Researcher: The target is zebrafish Protein canopy-1: KKDEALYCSACMAIADEINYSISQTDPKKMIHVGGFRLKPDGSLTDKKVPLARSETYLTELLEEVCKSMSDYALYENPDTKEKSYKRFAPRDNDGGNFPDFKNFKFDGPESSSALKFACESIVEELEDDIISLFASDSDHVAKTLCSEVSDHCKSSVFQHSEL

The starting nanobody, numbered sequentially, is: EVQLLESGGGEVQPGGSLRLSCAASGFLVSDYRMSWYRQAPGKQREWVSVISALGHTAYAESVKGRFTISRDNAKNTLYLQMSSLRAEDTAVYYCTSDQYDLEYGPKAVKYWGQGTLVTVKP

Folding the sequences together gives this model.
Amino acid sequence: KKDEALYCSACMAIADEINYSISQTDPKKMIHVGGFRLKPDGSLTDKKVPLARSETYLTELLEEVCKSMSDYALYENPDTKEKSYKRFAPRDNDGGNFPDFKNFKFDGPESSSALKFACESIVEELEDDIISLFASDSDHVAKTLCSEVSDHCKSSVFQHSEL
Amino acid sequence: EVQLLESGGGEVQPGGSLRLSCAASGFLVSDYRMSWYRQAPGKQREWVSVISALGHTAYAESVKGRFTISRDNAKNTLYLQMSSLRAEDTAVYYCTSDQYDLEYGPKAVKYWGQGTLVTVKP
Repeated sequence: KKDEALYCSACMAIADEINYSISQTDPKKMIHVGGFRLKPDGSLTDKKVPLARSETYLTELLEEVCKSMSDYALYENPDTKEKSYKRFAPRDNDGGNFPDFKNFKFDGPESSSALKFACESIVEELEDDIISLFASDSDHVAKTLCSEVSDHCKSSVFQHSEL
Repeated sequence: EVQLLESGGGEVQPGGSLRLSCAASGFLVSDYRMSWYRQAPGKQREWVSVISALGHTAYAESVKGRFTISRDNAKNTLYLQMSSLRAEDTAVYYCTSDQYDLEYGPKAVKYWGQGTLVTVKP
């Protein structure tokens, strides 16, 4: 009975907000972790990791991530009429690649509060998975979290166009 | 109890300025997304501006560069500073807040003020 578009958008927004927050940290800040070494097969050493990939940092980030849903609004794709929740508030590094504001729906009952509620539900459900994926610096975290570890998004959401 | 009370409307000449205020009670303006809407006579209500709980703003194209949304957390008040006013800005302006209705579970609700009339003389 969940709104699939709402929960998929919330899940993807969580991953996007965390990626952005990590990108805003000093990559030179490192901490030591366990005694793992570089294996002969090229596996990652965990001798030092960025602070932004530490469990402490990621846990604290998750405590605040759902407040960011206030920067999102319902968006209707003008060609397909598909609805999703997108940021209306640009980031400093968006490069001008920003959705047309006339396609955002600020009226009606859809609101950032619904997205925030969905975000909080997902964080409660998946906190350990989120931390594990970001701490390991996995590729494709949104796809893994939202369509593989959970079913909030259908796998087709992450298929790129055939271009 | 959530209440939104607009004020500051009135008559103004083209090119003039007004500042609208929306006094909020029952919640903190810093906790929720807040918006201004307007409705001109005989037209549909339209979105004017939004400020997120994080302080980020957006504006309808028709008012961008002329209107500024802001809030004063100490006074728990939302503002719309309007400048370079035009006849087409004549409308009733409404303040809104996007919240939850906890009485019936976590359900999104938009609260509205009563509106304040802005008239820009031709």

Modeller: All structures and binding changes here are a model's predictions, not measurements.

Researcher: What does L54Y do in CDR2?

Modeller: It ranks far worse. Leu54 rests against the target's Lys67 and Ser68, and with tyrosine there is no reliable binding arrangement. The ring may be too bulky beside that helix.

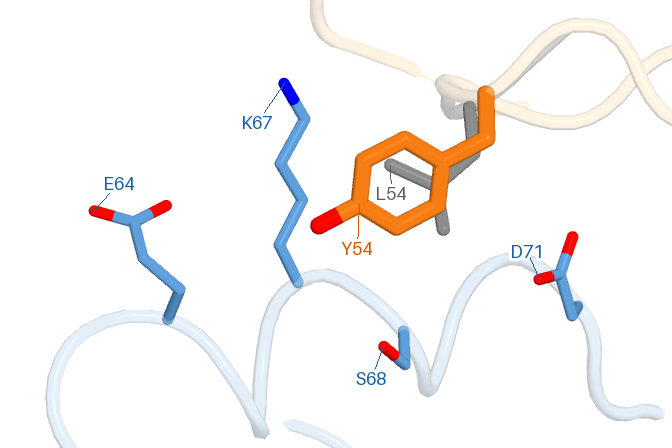
L54Y near target Lys67 and Ser68, with the old side chain gray, the new one orange and target residues blue. Each close-up shows one of several predicted models, with close polar atoms joined by dashes; the description keeps to bonds found in a majority of the models.

Researcher: And R33A in CDR1, with D98N and Y100D in CDR3?

Modeller: Together they are predicted to weaken binding greatly. In the template, our best design so far, Arg33 hydrogen-bonds to the target's Tyr72 backbone, Asp98's backbone bonds to target Ser113, and Tyr100 covers target Ser113 and Phe117. The variant cannot be placed confidently, and no single mutation can be blamed.

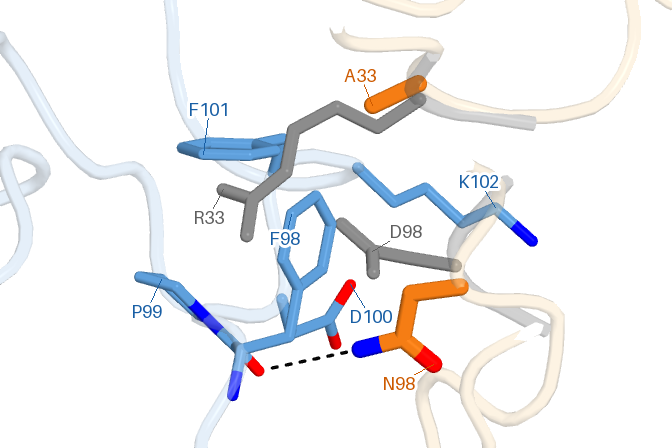
R33A and D98N, with the old binder overlaid on the new pose near target Phe98 and Phe101.

Researcher: What about A53S in CDR2?

Modeller: It ranks about the same, so alanine stays. Serine keeps the backbone hydrogen bond to target Ser70 and adds one from its hydroxyl, perhaps only repaying the cost of shedding water.

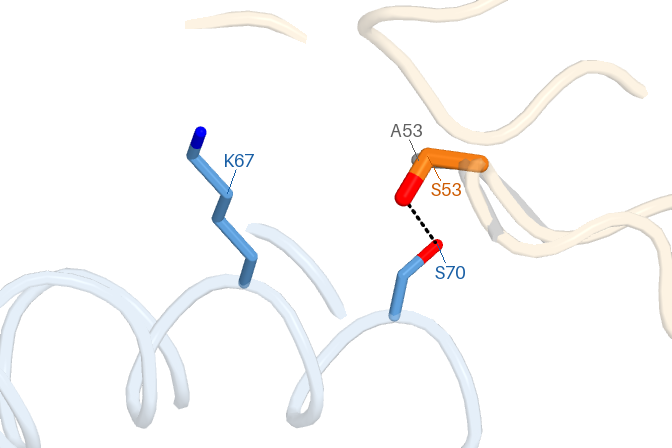
A53S beside target Lys67 and Ser70.

Researcher: How does L54G fare?

Modeller: It is expected to reduce affinity. Glycine has no side chain to lay against target Lys67 and Ser68, and the docking becomes uncertain. Alongside the tyrosine result, this suggests a medium-sized side chain suits the spot.

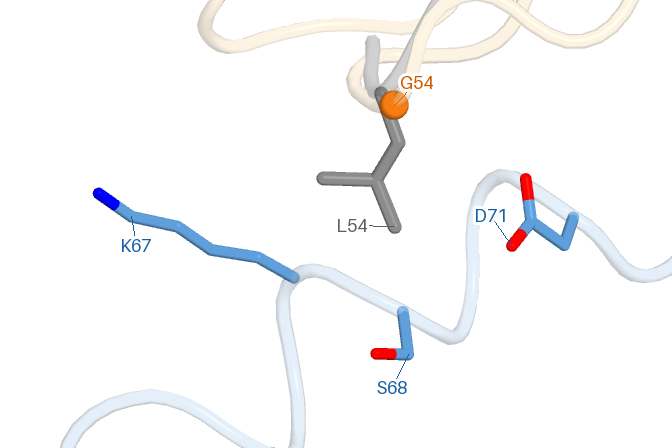
L54G near target Lys67, Ser68 and Asp71.

Researcher: And P106G in CDR3?

Modeller: It probably ranks worse. Proline leans on target Phe117, which glycine only grazes. Contacts appear elsewhere, but a floppier loop may offset them.

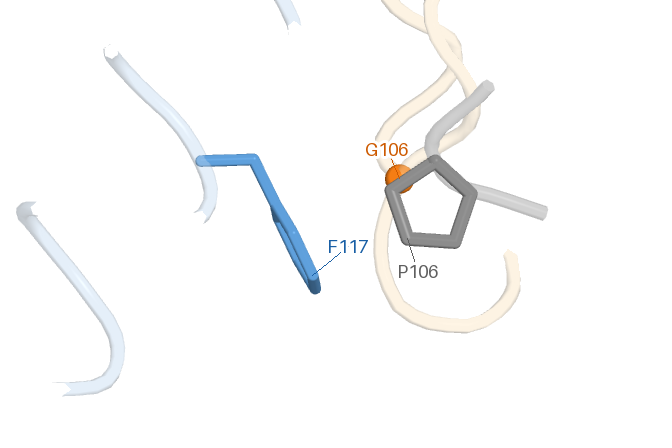
P106G beside target Phe117.

Researcher: What if R33Y comes with Q99F and K110T in CDR3?

Modeller: That ranks far better and becomes the template. Tyr33 trades arginine's bond to target Tyr72 for bonds to the target's Phe106 and Ser112 backbones. Thr110 bonds to the target backbone at Gly108 rather than Phe106, while Phe99, like glutamine, hardly reaches target Ser113. The binder's Tyr37 also gains a bond to target Asp107. The credit cannot be divided among the three.

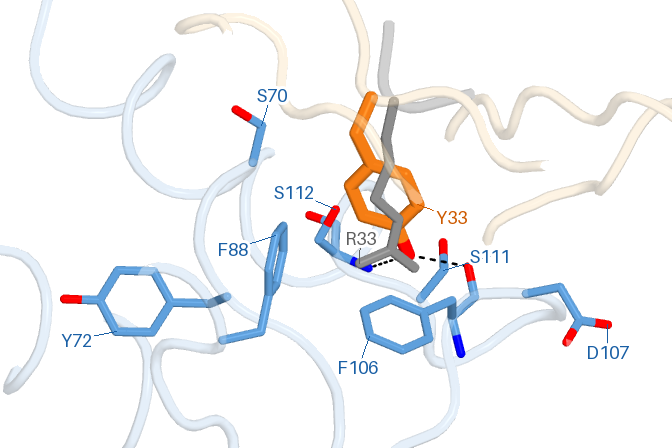
R33Y among target Ser70, Tyr72, Phe106 and Ser112.

Researcher: From there, what does Y33Q do?

Modeller: It is predicted to strengthen binding and is carried forward. Glutamine gives up the ring's packing but hydrogen-bonds to the target's Ser70 and Tyr72 backbones and to its Ser112. A flexible amide, both donor and acceptor, seems well matched to these polar groups.

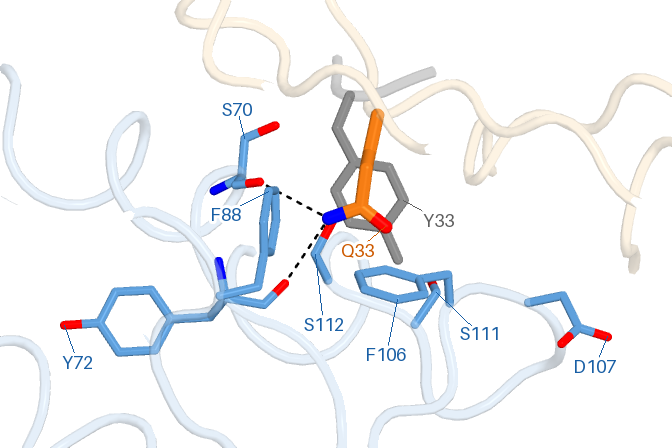
Y33Q among target Ser70, Tyr72 and Ser112.

Researcher: And Q33Y, D98Y and Y100A together?

Modeller: The variant ranks far worse, with no dependable pose. It removes Gln33's amide and Tyr100's ring, and adds bulk where Asp98 meets target Ser111. Tyrosine at 33 already trails glutamine, but each mutation's share here is unknown.

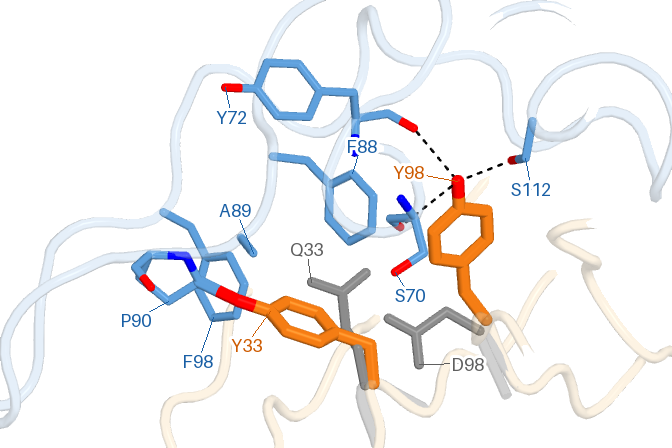
D98Y and Q33Y, with the old binder overlaid on the new pose near target Tyr72 and Phe88.

Researcher: What about D98N alone?

Modeller: Predicted affinity is essentially unchanged, and Asp98 stays. The similarly sized asparagine keeps the contacts with target Ser111 and Ser113 and adds a bond to the target's Phe106 backbone. The negative charge appears dispensable.

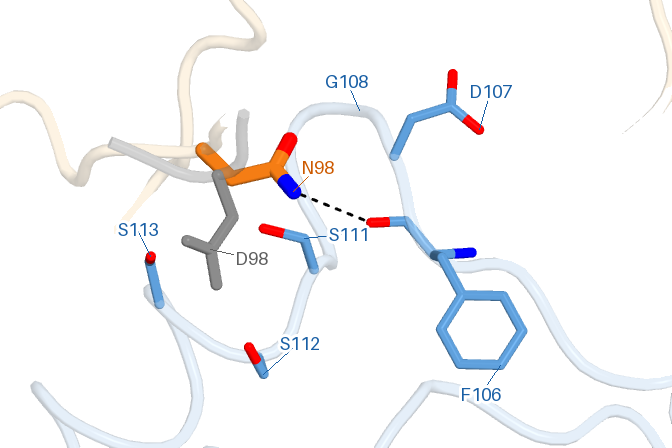
D98N near target Phe106, Ser111 and Ser113.

Researcher: How do L54G, H56N and T110K combine?

Modeller: They are expected to reduce affinity. Gly54 loses contact with target Ser68, Asn56 preserves histidine's contacts with target Asp71 and Ala89, and Lys110 reaches the target loop around Phe106. Glycine is a plausible culprit, given its earlier result, though this variant does not isolate it.

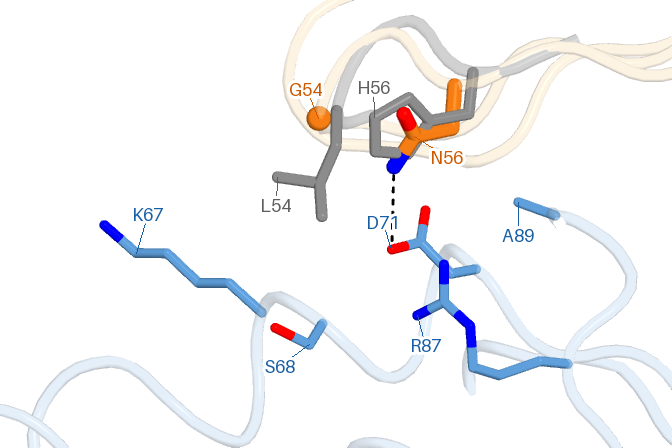
H56N and L54G near target Ser68, Asp71 and Ala89.

Researcher: And T110K by itself?

Modeller: It ranks level with the template, which keeps threonine. Thr110 only skims target Asp107 and Gly108 here, whereas lysine lies along that loop and bonds to the Phe106 backbone. The binder's Tyr37 loses its bond to target Asp107, however, so gains and losses may cancel.

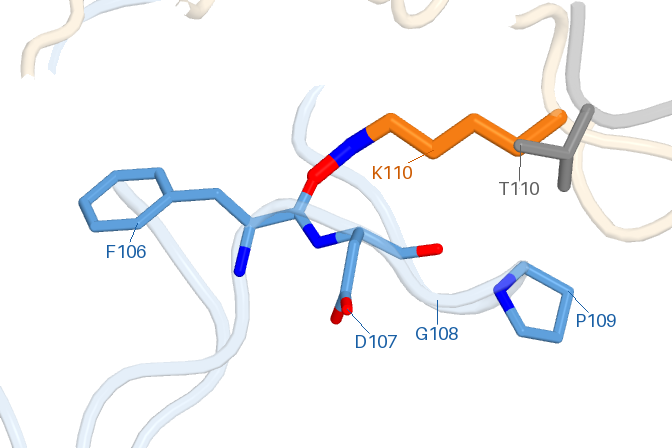
T110K beside target Phe106, Asp107 and Gly108.

Researcher: What happens with Q33H?

Modeller: Binding is predicted to weaken sharply, and no convincing complex emerges. Histidine is polar too, but its rigid ring probably cannot reproduce glutamine's bonds to target Ser70, Tyr72 and Ser112.

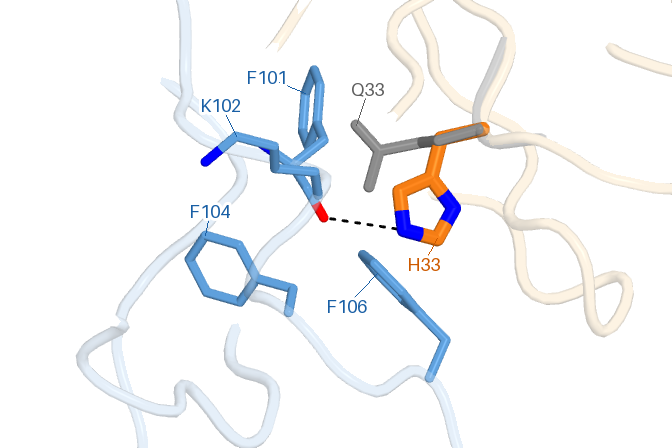
Q33H, with the old binder overlaid on the new pose near target Phe101 and Phe106.

Researcher: And S52Y in CDR2?

Modeller: It ranks far worse. Ser52 nestles against target Ser70 and Asp71, hydrogen-bonding to the latter. Tyrosine leaves the pose unresolved, likely because its ring needs more room and carries the hydroxyl too far out.

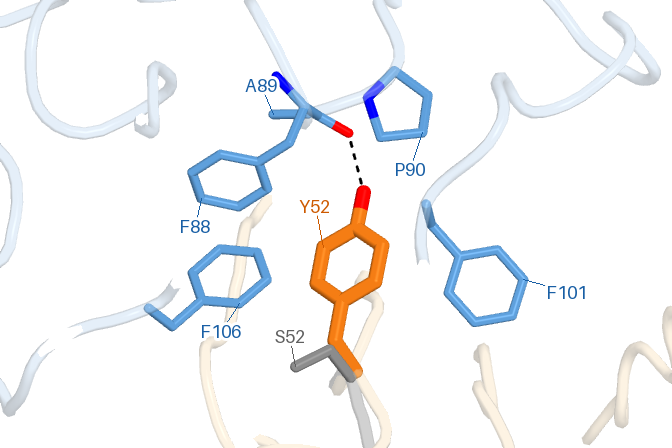
S52Y, with the old binder overlaid on the new pose near target Phe88 and Phe106.

Researcher: What about A53Y next door?

Modeller: That is expected to reduce affinity greatly, with no trustworthy placement. Ala53's backbone bonds to target Ser70, a close approach that seems to leave space for alanine or serine but not a ring.

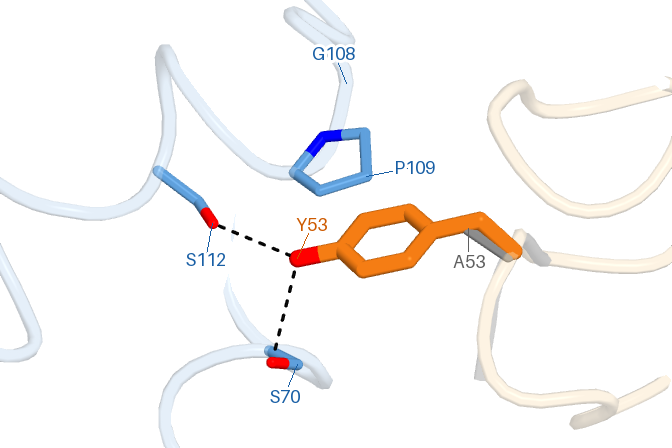
A53Y, with the old binder overlaid on the new pose near target Ser70 and Pro109.

Researcher: How does D98H do?

Modeller: It ranks far worse. Histidine retains aspartate's contacts and adds others with target Phe106 and Asp107, while the binder's Tyr37 loses its bond to Asp107 and Leu54 leaves target Ser68. The contacts do not explain so large a drop, though crowding is possible.

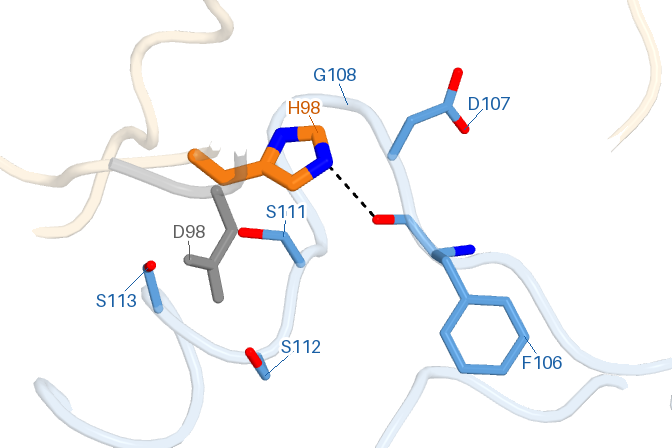
D98H near target Phe106, Asp107 and Ser111.

Researcher: And P106F?

Modeller: Predicted binding hardly changes, so proline stays. In this template the binder's Pro106 has no consistent partner. Phenylalanine reaches target Phe117 without evident benefit, suggesting that this contact is peripheral.

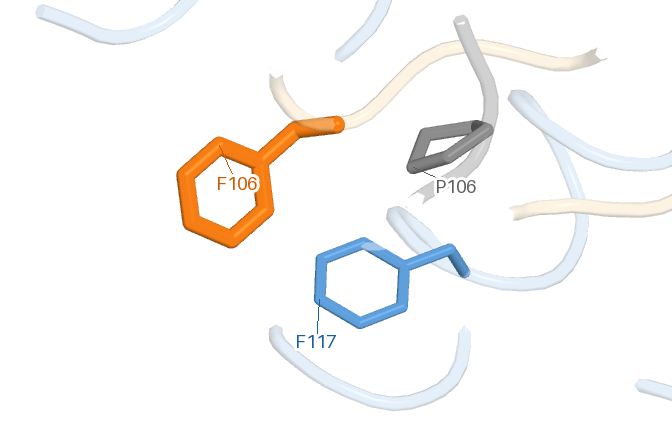
P106F, with the old binder overlaid on the new pose near target Phe117.

Researcher: What does H56L do in CDR2?

Modeller: It is predicted to weaken binding severely, leaving the docking in doubt. His56 touches target Ala89 and hydrogen-bonds to target Asp71, as asparagine also can. Leucine cannot make that bond and may leave the carboxylate without a partner.

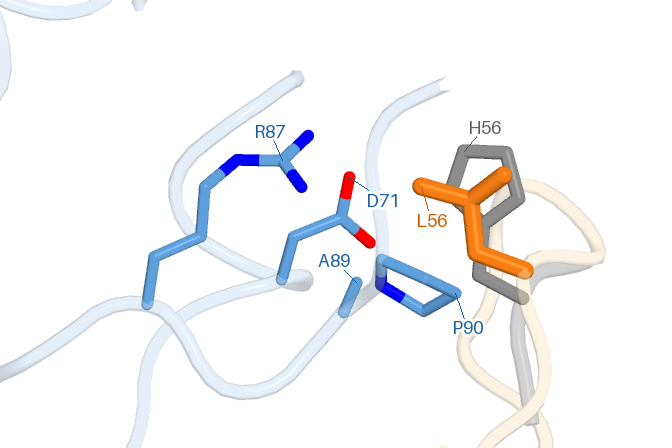
H56L near target Asp71 and Ala89.

Researcher: And A58V, further along CDR2?

Modeller: This ranks worse. Both side chains touch target Phe88 and Phe101, but with valine the binder's Trp47 loses Phe101, and Gln33 and Tyr37 lose bonds to target Tyr72 and Asp107. The extra bulk may nudge the surfaces out of register.

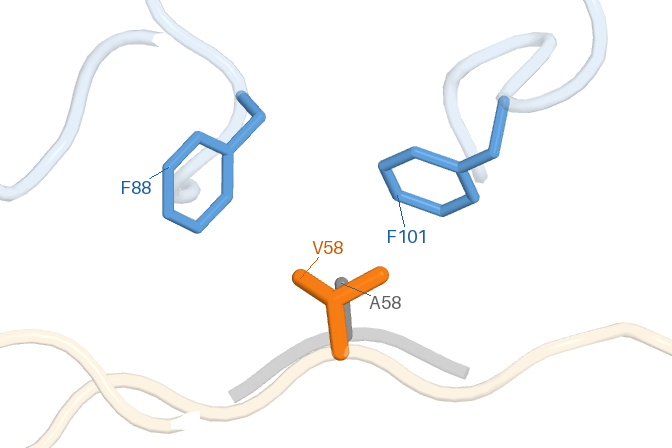
A58V against target Phe88 and Phe101.

Researcher: What about Y100I in CDR3?

Modeller: It is expected to enhance affinity and joins the template. Isoleucine keeps tyrosine's contacts with target Ser113 and Phe117 and adds target Ala114, while the binder's Pro106 settles back against Phe117. A compact, branched hydrophobe apparently fits this helix face more closely.

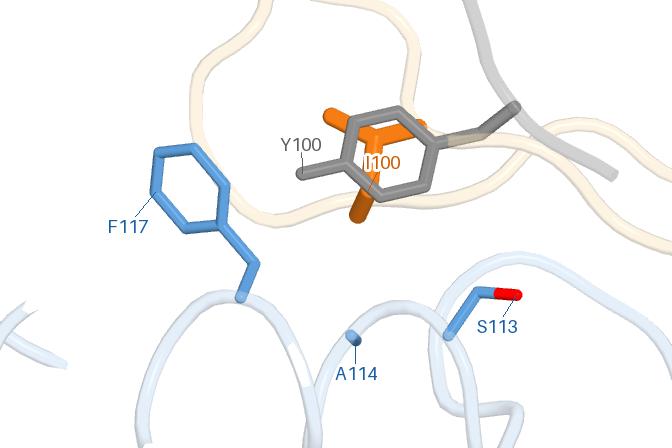
Y100I against target Ser113, Ala114 and Phe117.

Researcher: Which design is best overall?

Modeller: The one carrying R33Q, Q99F, Y100I and K110T, which ranks far better than the start and has a confidently predicted interface: EVQLLESGGGEVQPGGSLRLSCAASGFLVSDYQMSWYRQAPGKQREWVSVISALGHTAYAESVKGRFTISRDNAKNTLYLQMSSLRAEDTAVYYCTSDFIDLEYGPKAVTYWGQGTLVTVKP

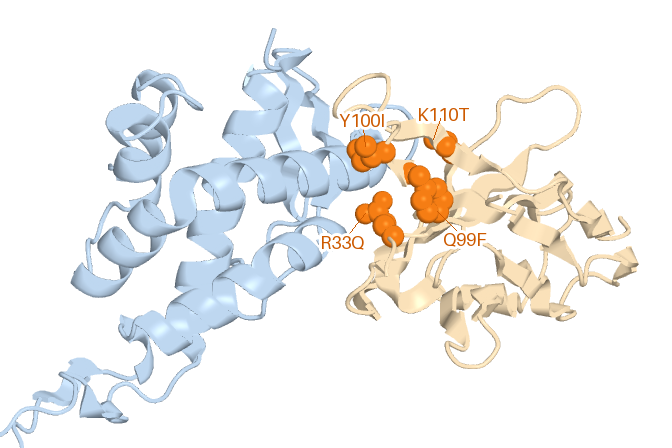
The final complex, with the target pale blue, the binder pale orange and side chains that differ from the start as orange spheres.

Researcher: So what does this target want from a binder?

Modeller: The predictions favor well-fitted polar partners for the target's Ser70 to Tyr72 stretch: glutamine at binder position 33, small residues at 52 and 53, and a hydrogen-bond donor such as histidine at 56. They also favor modest hydrophobes, with leucine at 54 and isoleucine at 100 against the target's helices. The binder's Ala58, with its unmutated Trp47 and Val50, covers the target's Phe88, Phe101 and Phe106. Position 98 suits aspartate or asparagine, 110 accepts threonine or lysine, and the contribution of Phe99 is unknown.

The predictions disfavor aromatic rings at binder positions 52, 53, 54 and 98, as well as histidine at 33, leucine at 56, valine at 58, and glycine at 54 and probably 106. Extra contacts alone do not lift a variant's rank, and fit appears to matter more.